Student: The target is an SRPBCC domain-containing protein from Priestia.

Target sequence: MLAAVEKKEDGYIATYNRSLNHSVEKAWDTITKKDKLQKWMSNLEVVDLRKGGTIKFNMNDGTGNSFDISILDFEEQSYLQYEWGEGWVQFELSPKDDGCLLVLKEYIPRL

Starting binder: MSEEFRRIMEELENAEDQSEAARRIYETYGEEYFSKVPSDFSPEDKLEFLLFYMLLLLLYALKN

The predicted pose of the binder on its target:
Amino acid sequence: MLAAVEKKEDGYIATYNRSLNHSVEKAWDTITKKDKLQKWMSNLEVVDLRKGGTIKFNMNDGTGNSFDISILDFEEQSYLQYEWGEGWVQFELSPKDDGCLLVLKEYIPRL
Amino acid sequence: MSEEFRRIMEELENAEDQSEAARRIYETYGEEYFSKVPSDFSPEDKLEFLLFYMLLLLLYALKN
């Protein structure tokens, strides 16, 4: 099963677990570094990587407009949770063999 | 959920080389398929679709 989906009060949480053939360091860089994010989440730039910090969402529509996304929780090379839409998305990494275990979650607070 | 999306998810889950499977899936279907969540999916299936797309993109980026 690729994801477990759980209904919670006013919304839904989906959880995905996957063993990656890549180190914690490489996976972490891919979700946090600007040059790596540009390959898969090109709107995002991590500005202030800490709990309560900031990720910038660039509109990429020719205007130069952007808005801020709050980092809700953080631990270097281990855990990153930030606002996403009306909910949040969460990445958790831990070492496993020569690679890592990824736990990916998303919460949508409505319907 | 659609039979097509179920088969896509199973392809990635059953793959020996997850990043290569993600590359094939993304290059076959692309942003056109994944950018629009089917309106007739249940809330649970919609969230699974969104989470799968994020995973697919991450695996694709890890390959490259």

Tutor: All structures here, and all verdicts on whether binding rises, falls or holds, are computed rather than measured.

Student: Binder Leu47 rests against the target's Tyr12, Ile13, Ala14, Glu106 and Ile108. Should I order Leu47 to Val?

Tutor: Yes, predicted binding improves, making this the running best. Valine touches target Val5, Tyr12, Ala14 and Ile108, while binder Leu50 gains contact with Ile108. A shorter side chain may let the helix settle against these strands.

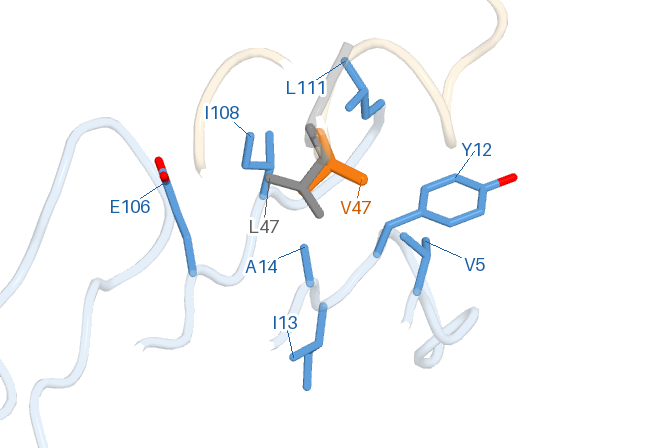
Leu47 to Val near target Tyr12, Ala14 and Ile108, with the old side chain gray, the new one orange and target residues blue. Each close-up shows one of several predicted models, with close polar atoms joined by dashes; a bond that most other predictions lack is treated as absent in the text.

Student: Tell me plainly whether Glu13 to Gly, Leu58 to Phe and Ala61 to Gly help or harm. Glu13 hydrogen-bonds to the target's Met1 backbone, Leu58 meets its Thr30, Trp40 and Phe91, and Ala61 its Trp40.

Tutor: They help in the prediction, and all three carry forward. Both glycines make little contact, but Phe58 keeps leucine's partners and adds target Leu20, Ala27, Ile31 and Leu102. The ring plausibly fills a hydrophobic pocket, though this mutant cannot assign the credit.

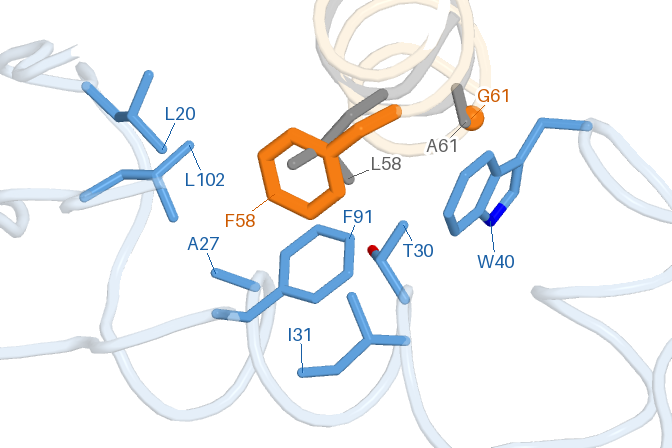
Leu58 to Phe and Ala61 to Gly near target Leu20, Ile31, Trp40 and Phe91.

Student: Glu10 only grazes the target's Met1. Would Glu10 to Asn bind better or worse than the running best?

Tutor: Neither; predicted binding is about the same, so Glu10 stays. Asparagine is just as peripheral, which probably explains the indifference.

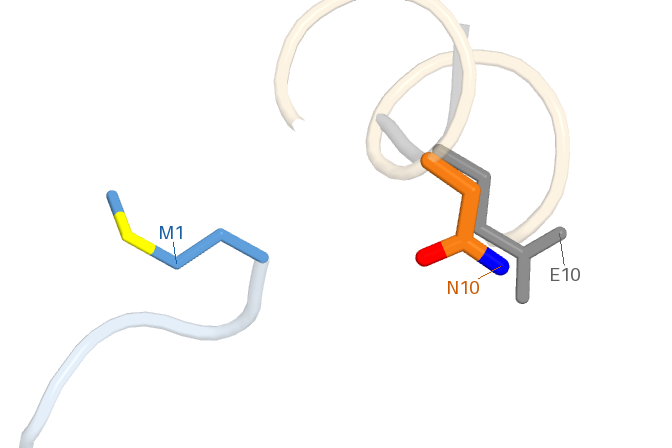
Glu10 to Asn beside target Met1.

Student: Leu51 lies on the target's Ala14 through Tyr16 and Leu104 through Glu106. I only have budget for improvements. Does Leu51 to Lys qualify?

Tutor: It doesn't; predicted binding falls sharply, and no reliable bound structure emerges. A long, charged side chain is probably hard to bury against these strands.

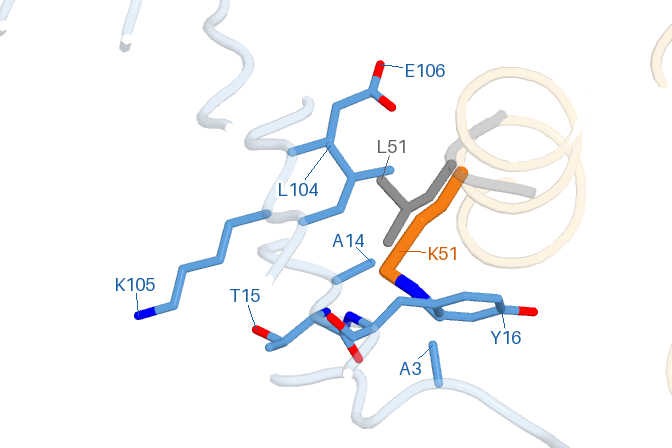
Leu51 to Lys near target Ala14, Tyr16 and Leu104.

Student: Leu50 touches target Ile108, next to Leu51 on those strands. Is Leu50 to Trp with Leu51 to Trp an improvement?

Tutor: No, a large predicted regression, again without a trustworthy placement. Two bulky rings may overcrowd the interface, though either could be responsible.

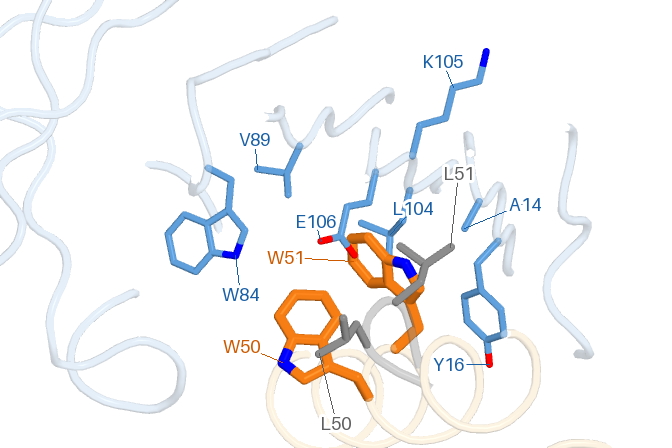
Leu50 to Trp and Leu51 to Trp near target Tyr16, Trp84 and Leu104.

Student: Gln18 hydrogen-bonds to the target's Arg18. Is Gln18 to Leu worth ordering?

Tutor: It is expected to bind about equally, so Gln18 remains. Leucine leans on that arginine instead, while binder Leu55 loses touch with it. The hydrogen bond seems dispensable.

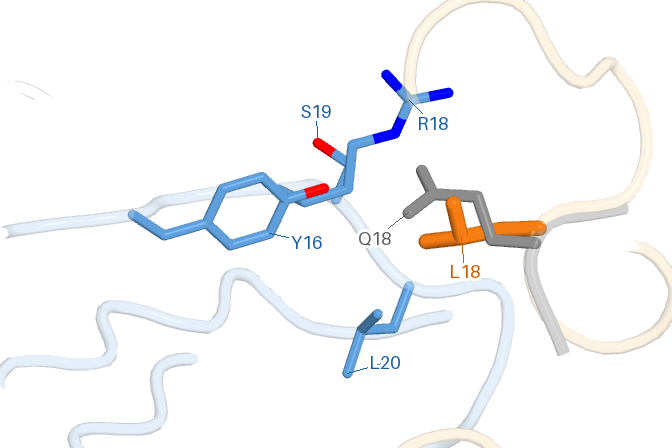
Gln18 to Leu near target Arg18 and Leu20.

Student: Phe58 sits among the target's Leu20, Ile31, Trp40, Phe91 and Leu102. Does Phe58 to His help or harm?

Tutor: It harms predicted binding severely, leaving the binder's position uncertain. Histidine is smaller and polar, and its ring nitrogens would probably lack partners in this greasy pocket.

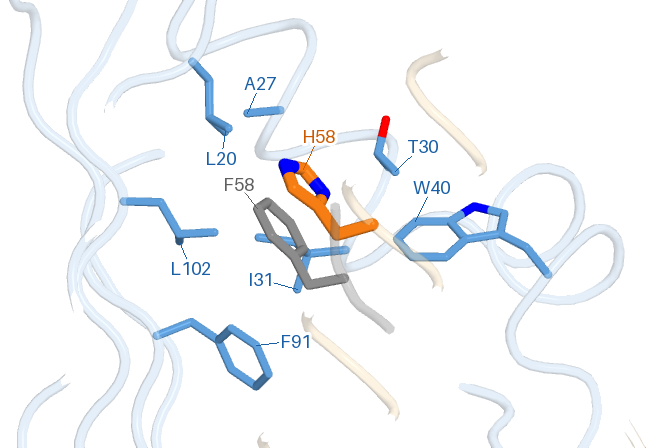
Phe58 to His among target Leu20, Ile31, Trp40 and Phe91.

Student: Glu48 touches target Leu2 and hydrogen-bonds to the Ala3 backbone; Leu62 covers target His22, Lys26, Ala27 and Thr30. Would Glu48 to Leu with Leu62 to Glu bind better or worse?

Tutor: Far worse, as modelled. Leu48 contacts only target Val5, and Glu62 only His22. Losing the hydrogen bond, the nonpolar cover or both could explain it.

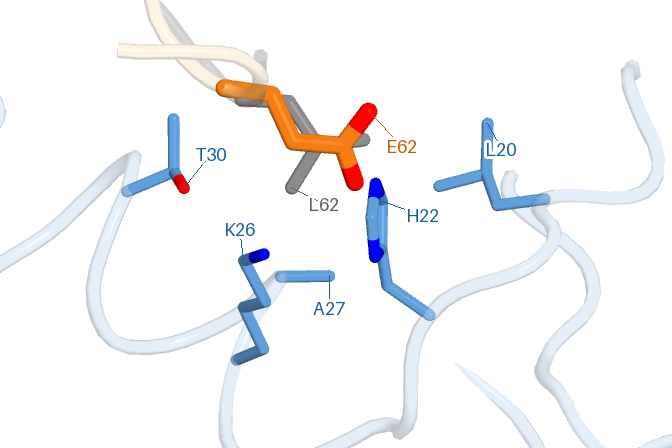
Leu62 to Glu near target His22, Lys26, Ala27 and Thr30.

Student: Met9 also touches target Leu2. Does Met9 to Asp with Glu48 to Asp earn a place in my budget?

Tutor: It doesn't; computed binding is flat, and neither is kept. Asp48 preserves the bond to target Ala3, Asp9 bonds to the backbone of Met1 and Leu2, and both bond to Tyr16. The extra hydrogen bonds may merely replace those made with water.

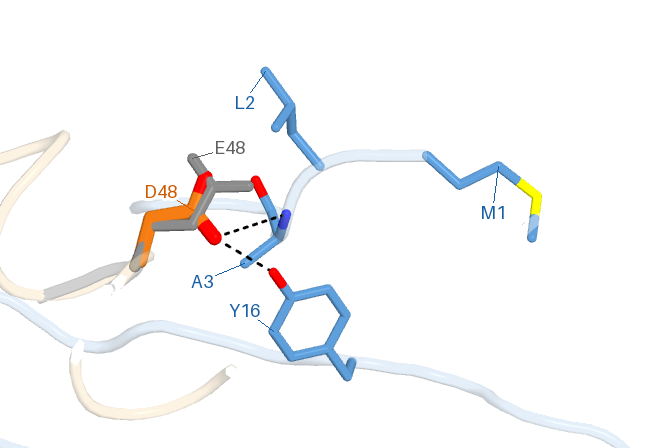
Glu48 to Asp near target Leu2, Ala3 and Tyr16.

Student: With Leu51 on the target's strands and Leu62 by its Lys26 and Thr30, does Leu51 to Met with Leu62 to Trp improve things?

Tutor: No, the prediction is much worse and yields no dependable complex. Methionine is longer and tryptophan far bulkier than leucine, so crowding at either site is plausible.

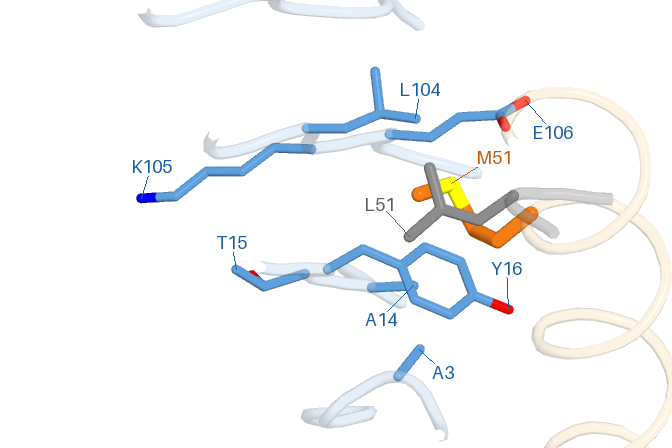
Leu51 to Met near target Ala14, Tyr16 and Leu104.

Student: Val47 contacts target Val5, Tyr12, Ala14 and Ile108, while Asn64 brushes Lys36 and Lys39. Should I order Val47 to Ala with Asn64 to Gln?

Tutor: Yes, predicted binding improves, and both join the running best. Ala47 only skims valine's partners, Gln64 rests on target Lys39, and binder Glu48 gains a hydrogen bond to Tyr16. This fits a preference for small residues at 47, although glutamine's longer reach could be responsible.

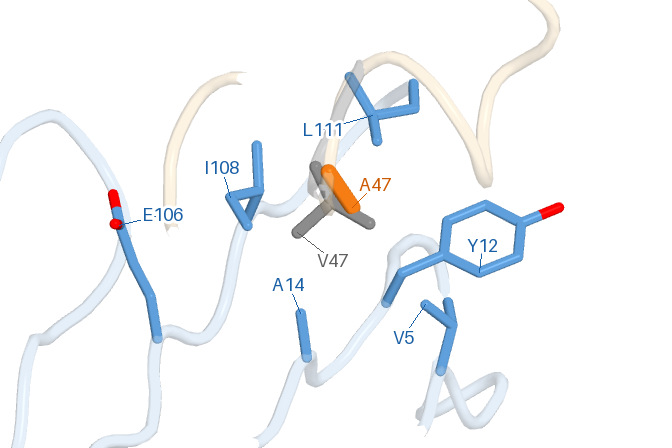
Val47 to Ala near target Val5, Tyr12, Ala14 and Ile108.

Student: Met9 now hardly reaches target Met1, Leu2 and Tyr16, while Leu51 spans Ala14 through Tyr16, Leu104 and Lys105. Do Met9 to Leu and Leu51 to Ala help or harm?

Tutor: They help, computationally, and both are kept. Ala51 touches only target Tyr16. Binder Leu9 and Leu12 meet target Leu2, and Gly13's backbone bonds to Arg18. Less bulk at 51 may let the binder seat differently, consistent with the poor results of longer residues there, but Leu9 may contribute too.

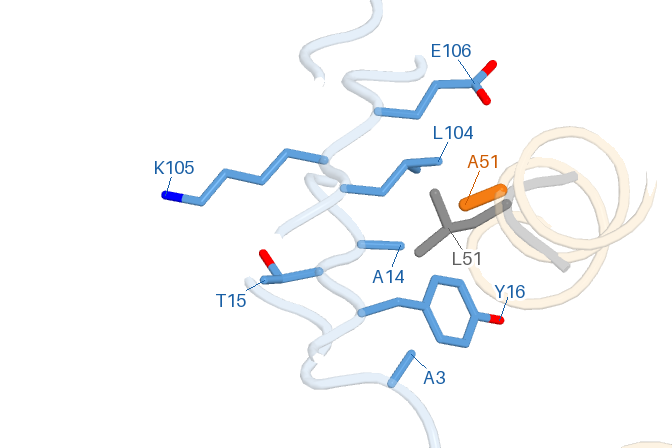
Leu51 to Ala near target Ala14, Tyr16 and Leu104.

Student: Phe52 lies against target Tyr16. Would Phe52 to Gln bind better or worse than the running best?

Tutor: Much worse, by prediction. Glutamine still touches Tyr16 and even hydrogen-bonds to it, but binder Leu12 and Gly13 lose their links to target Leu2 and Arg18. The aromatic ring may support that neighbouring part of the interface.

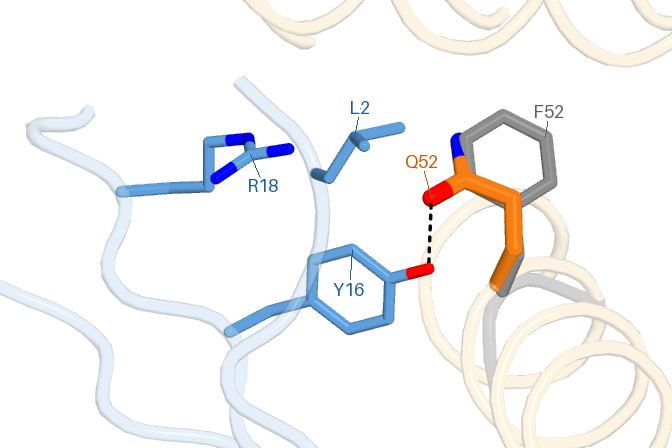
Phe52 to Gln near target Leu2, Tyr16 and Arg18.

Student: Glu16 grazes target Asn21, and Phe58 occupies the pocket by Trp40. Do Glu16 to Tyr and Phe58 to Tyr qualify for my budget?

Tutor: They don't; predicted binding drops steeply. Tyr16 of the binder stays peripheral, while Tyr58 bonds to the target's Ala27 backbone and loses Leu20. As with histidine, a polar group in this pocket is the likelier culprit, though it isn't isolated here.

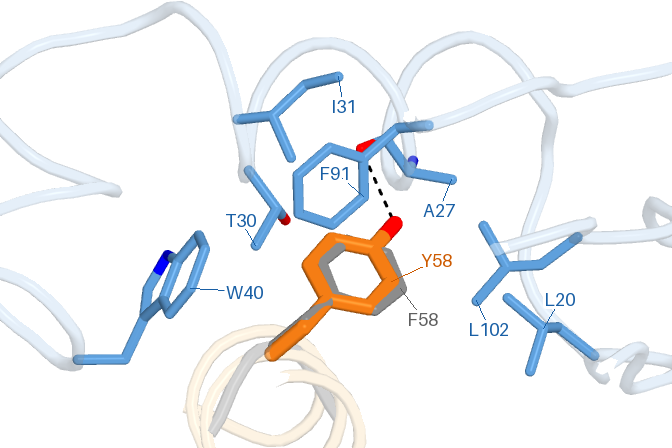
Phe58 to Tyr near target Ala27, Ile31, Trp40 and Phe91.

Student: Leu55 contacts target Tyr16, Arg18 and Leu104, and Leu62 still covers His22, Lys26, Ala27 and Thr30. Is Leu55 to Gln with Leu62 to Thr an improvement?

Tutor: No, a large computed regression. Gln55 hydrogen-bonds to target Arg18 but loses Leu104, and Thr62 keeps only His22 and Thr30. Both give up hydrophobic contact, the probable cost.

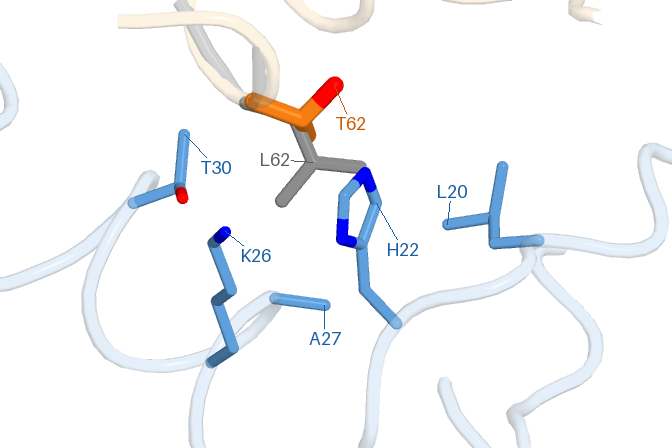
Leu62 to Thr near target His22, Lys26, Ala27 and Thr30.

Student: Asp17 skims target Asn21, Lys46 touches Leu111, and Glu48 bonds to the Ala3 backbone. Should I order Asp17 to Asn, Lys46 to Tyr and Glu48 to Val together?

Tutor: No, predicted binding drops. Asn17 stays marginal and Tyr46 adds target Ile108, but Val48 cannot make the side-chain bond to Ala3. That loss may matter, as with leucine there, though three substitutions blur the cause.

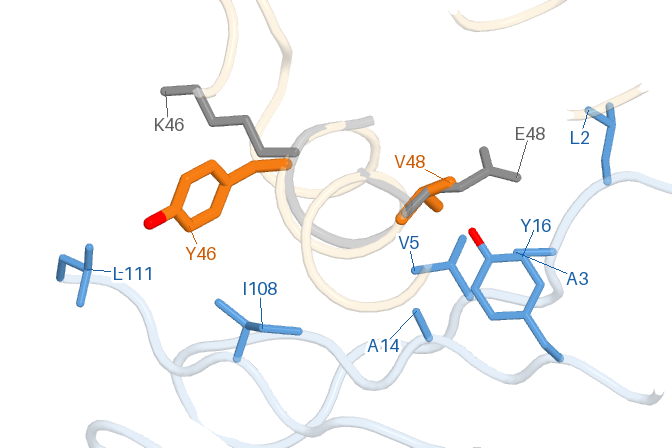
Glu48 to Val and Lys46 to Tyr near target Ala3, Ile108 and Leu111.

Student: Leu55 sits on target Tyr16, Arg18 and Leu104, and Leu57 on Trp40. Do Leu55 to Phe and Leu57 to Lys help or harm?

Tutor: They harm predicted binding. Phe55 adds target Leu102 and Lys57 adds Met41, yet binder Gly13 and Ser19 lose hydrogen bonds to target Arg18 and His22. The ring may displace neighbours, or the charge may suit this nonpolar patch poorly.

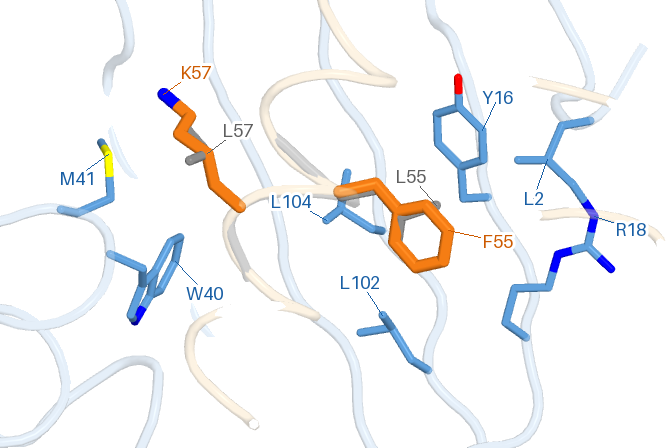
Leu55 to Phe and Leu57 to Lys near target Tyr16, Trp40, Met41 and Leu102.

Student: Gly61 makes only faint contact with target Thr30 and Trp40. Would Gly61 to Ala bind better or worse?

Tutor: Neither; the prediction is about level, so glycine stays. Alanine meets target Trp40, while binder Phe58 loses Leu20. This suggests glycine did little for the earlier triple mutant.

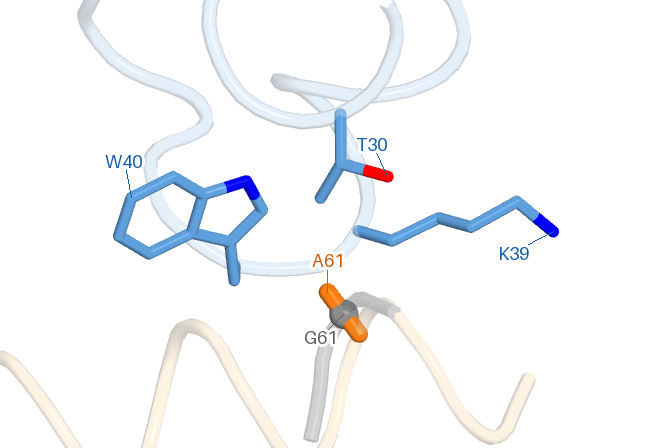
Gly61 to Ala near target Thr30, Lys39 and Trp40.

Student: Which design is best overall, and what does this target want?

Tutor: The best carries Met9 to Leu, Glu13 to Gly, Leu47 to Ala, Leu51 to Ala, Leu58 to Phe, Ala61 to Gly and Asn64 to Gln. It is predicted to bind far better than the start, with a confidently modelled interface.

Final sequence: MSEEFRRILEELGNAEDQSEAARRIYETYGEEYFSKVPSDFSPEDKAEFLAFYMLLLFLYGLKQ

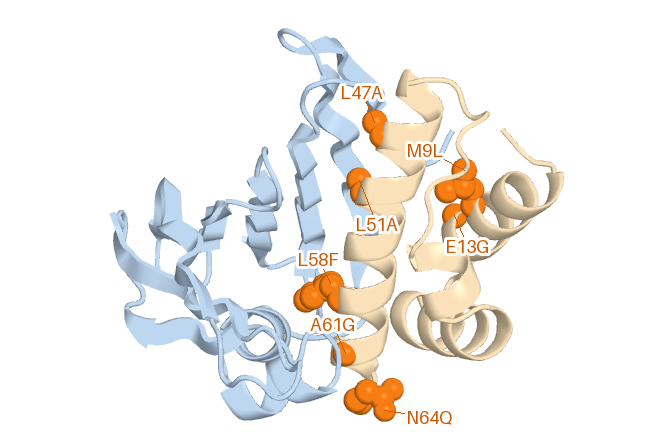
The whole final complex, with the target pale blue, the binder pale orange and side chains that differ from the start as orange spheres.

Tutor: The predictions favor a largely hydrophobic face on the binder's fourth helix. It needs small residues at 47 and 51, against the target's strands, and phenylalanine at 52, on target Tyr16, and at 58, in the pocket by Trp40 and Phe91. Met54, never varied, also lies against those two residues.

Mutants with several substitutions suggest keeping leucine at 55, 57 and 62, and glutamate or aspartate at 48 to bond with the target's Ala3 backbone. Binder positions 10, 18 and 61 tolerate the substitutions tried. The predictions argue against long or bulky residues at 51, polar groups at 52 and 58, and trading hydrophobic contact on this helix for a new hydrogen bond.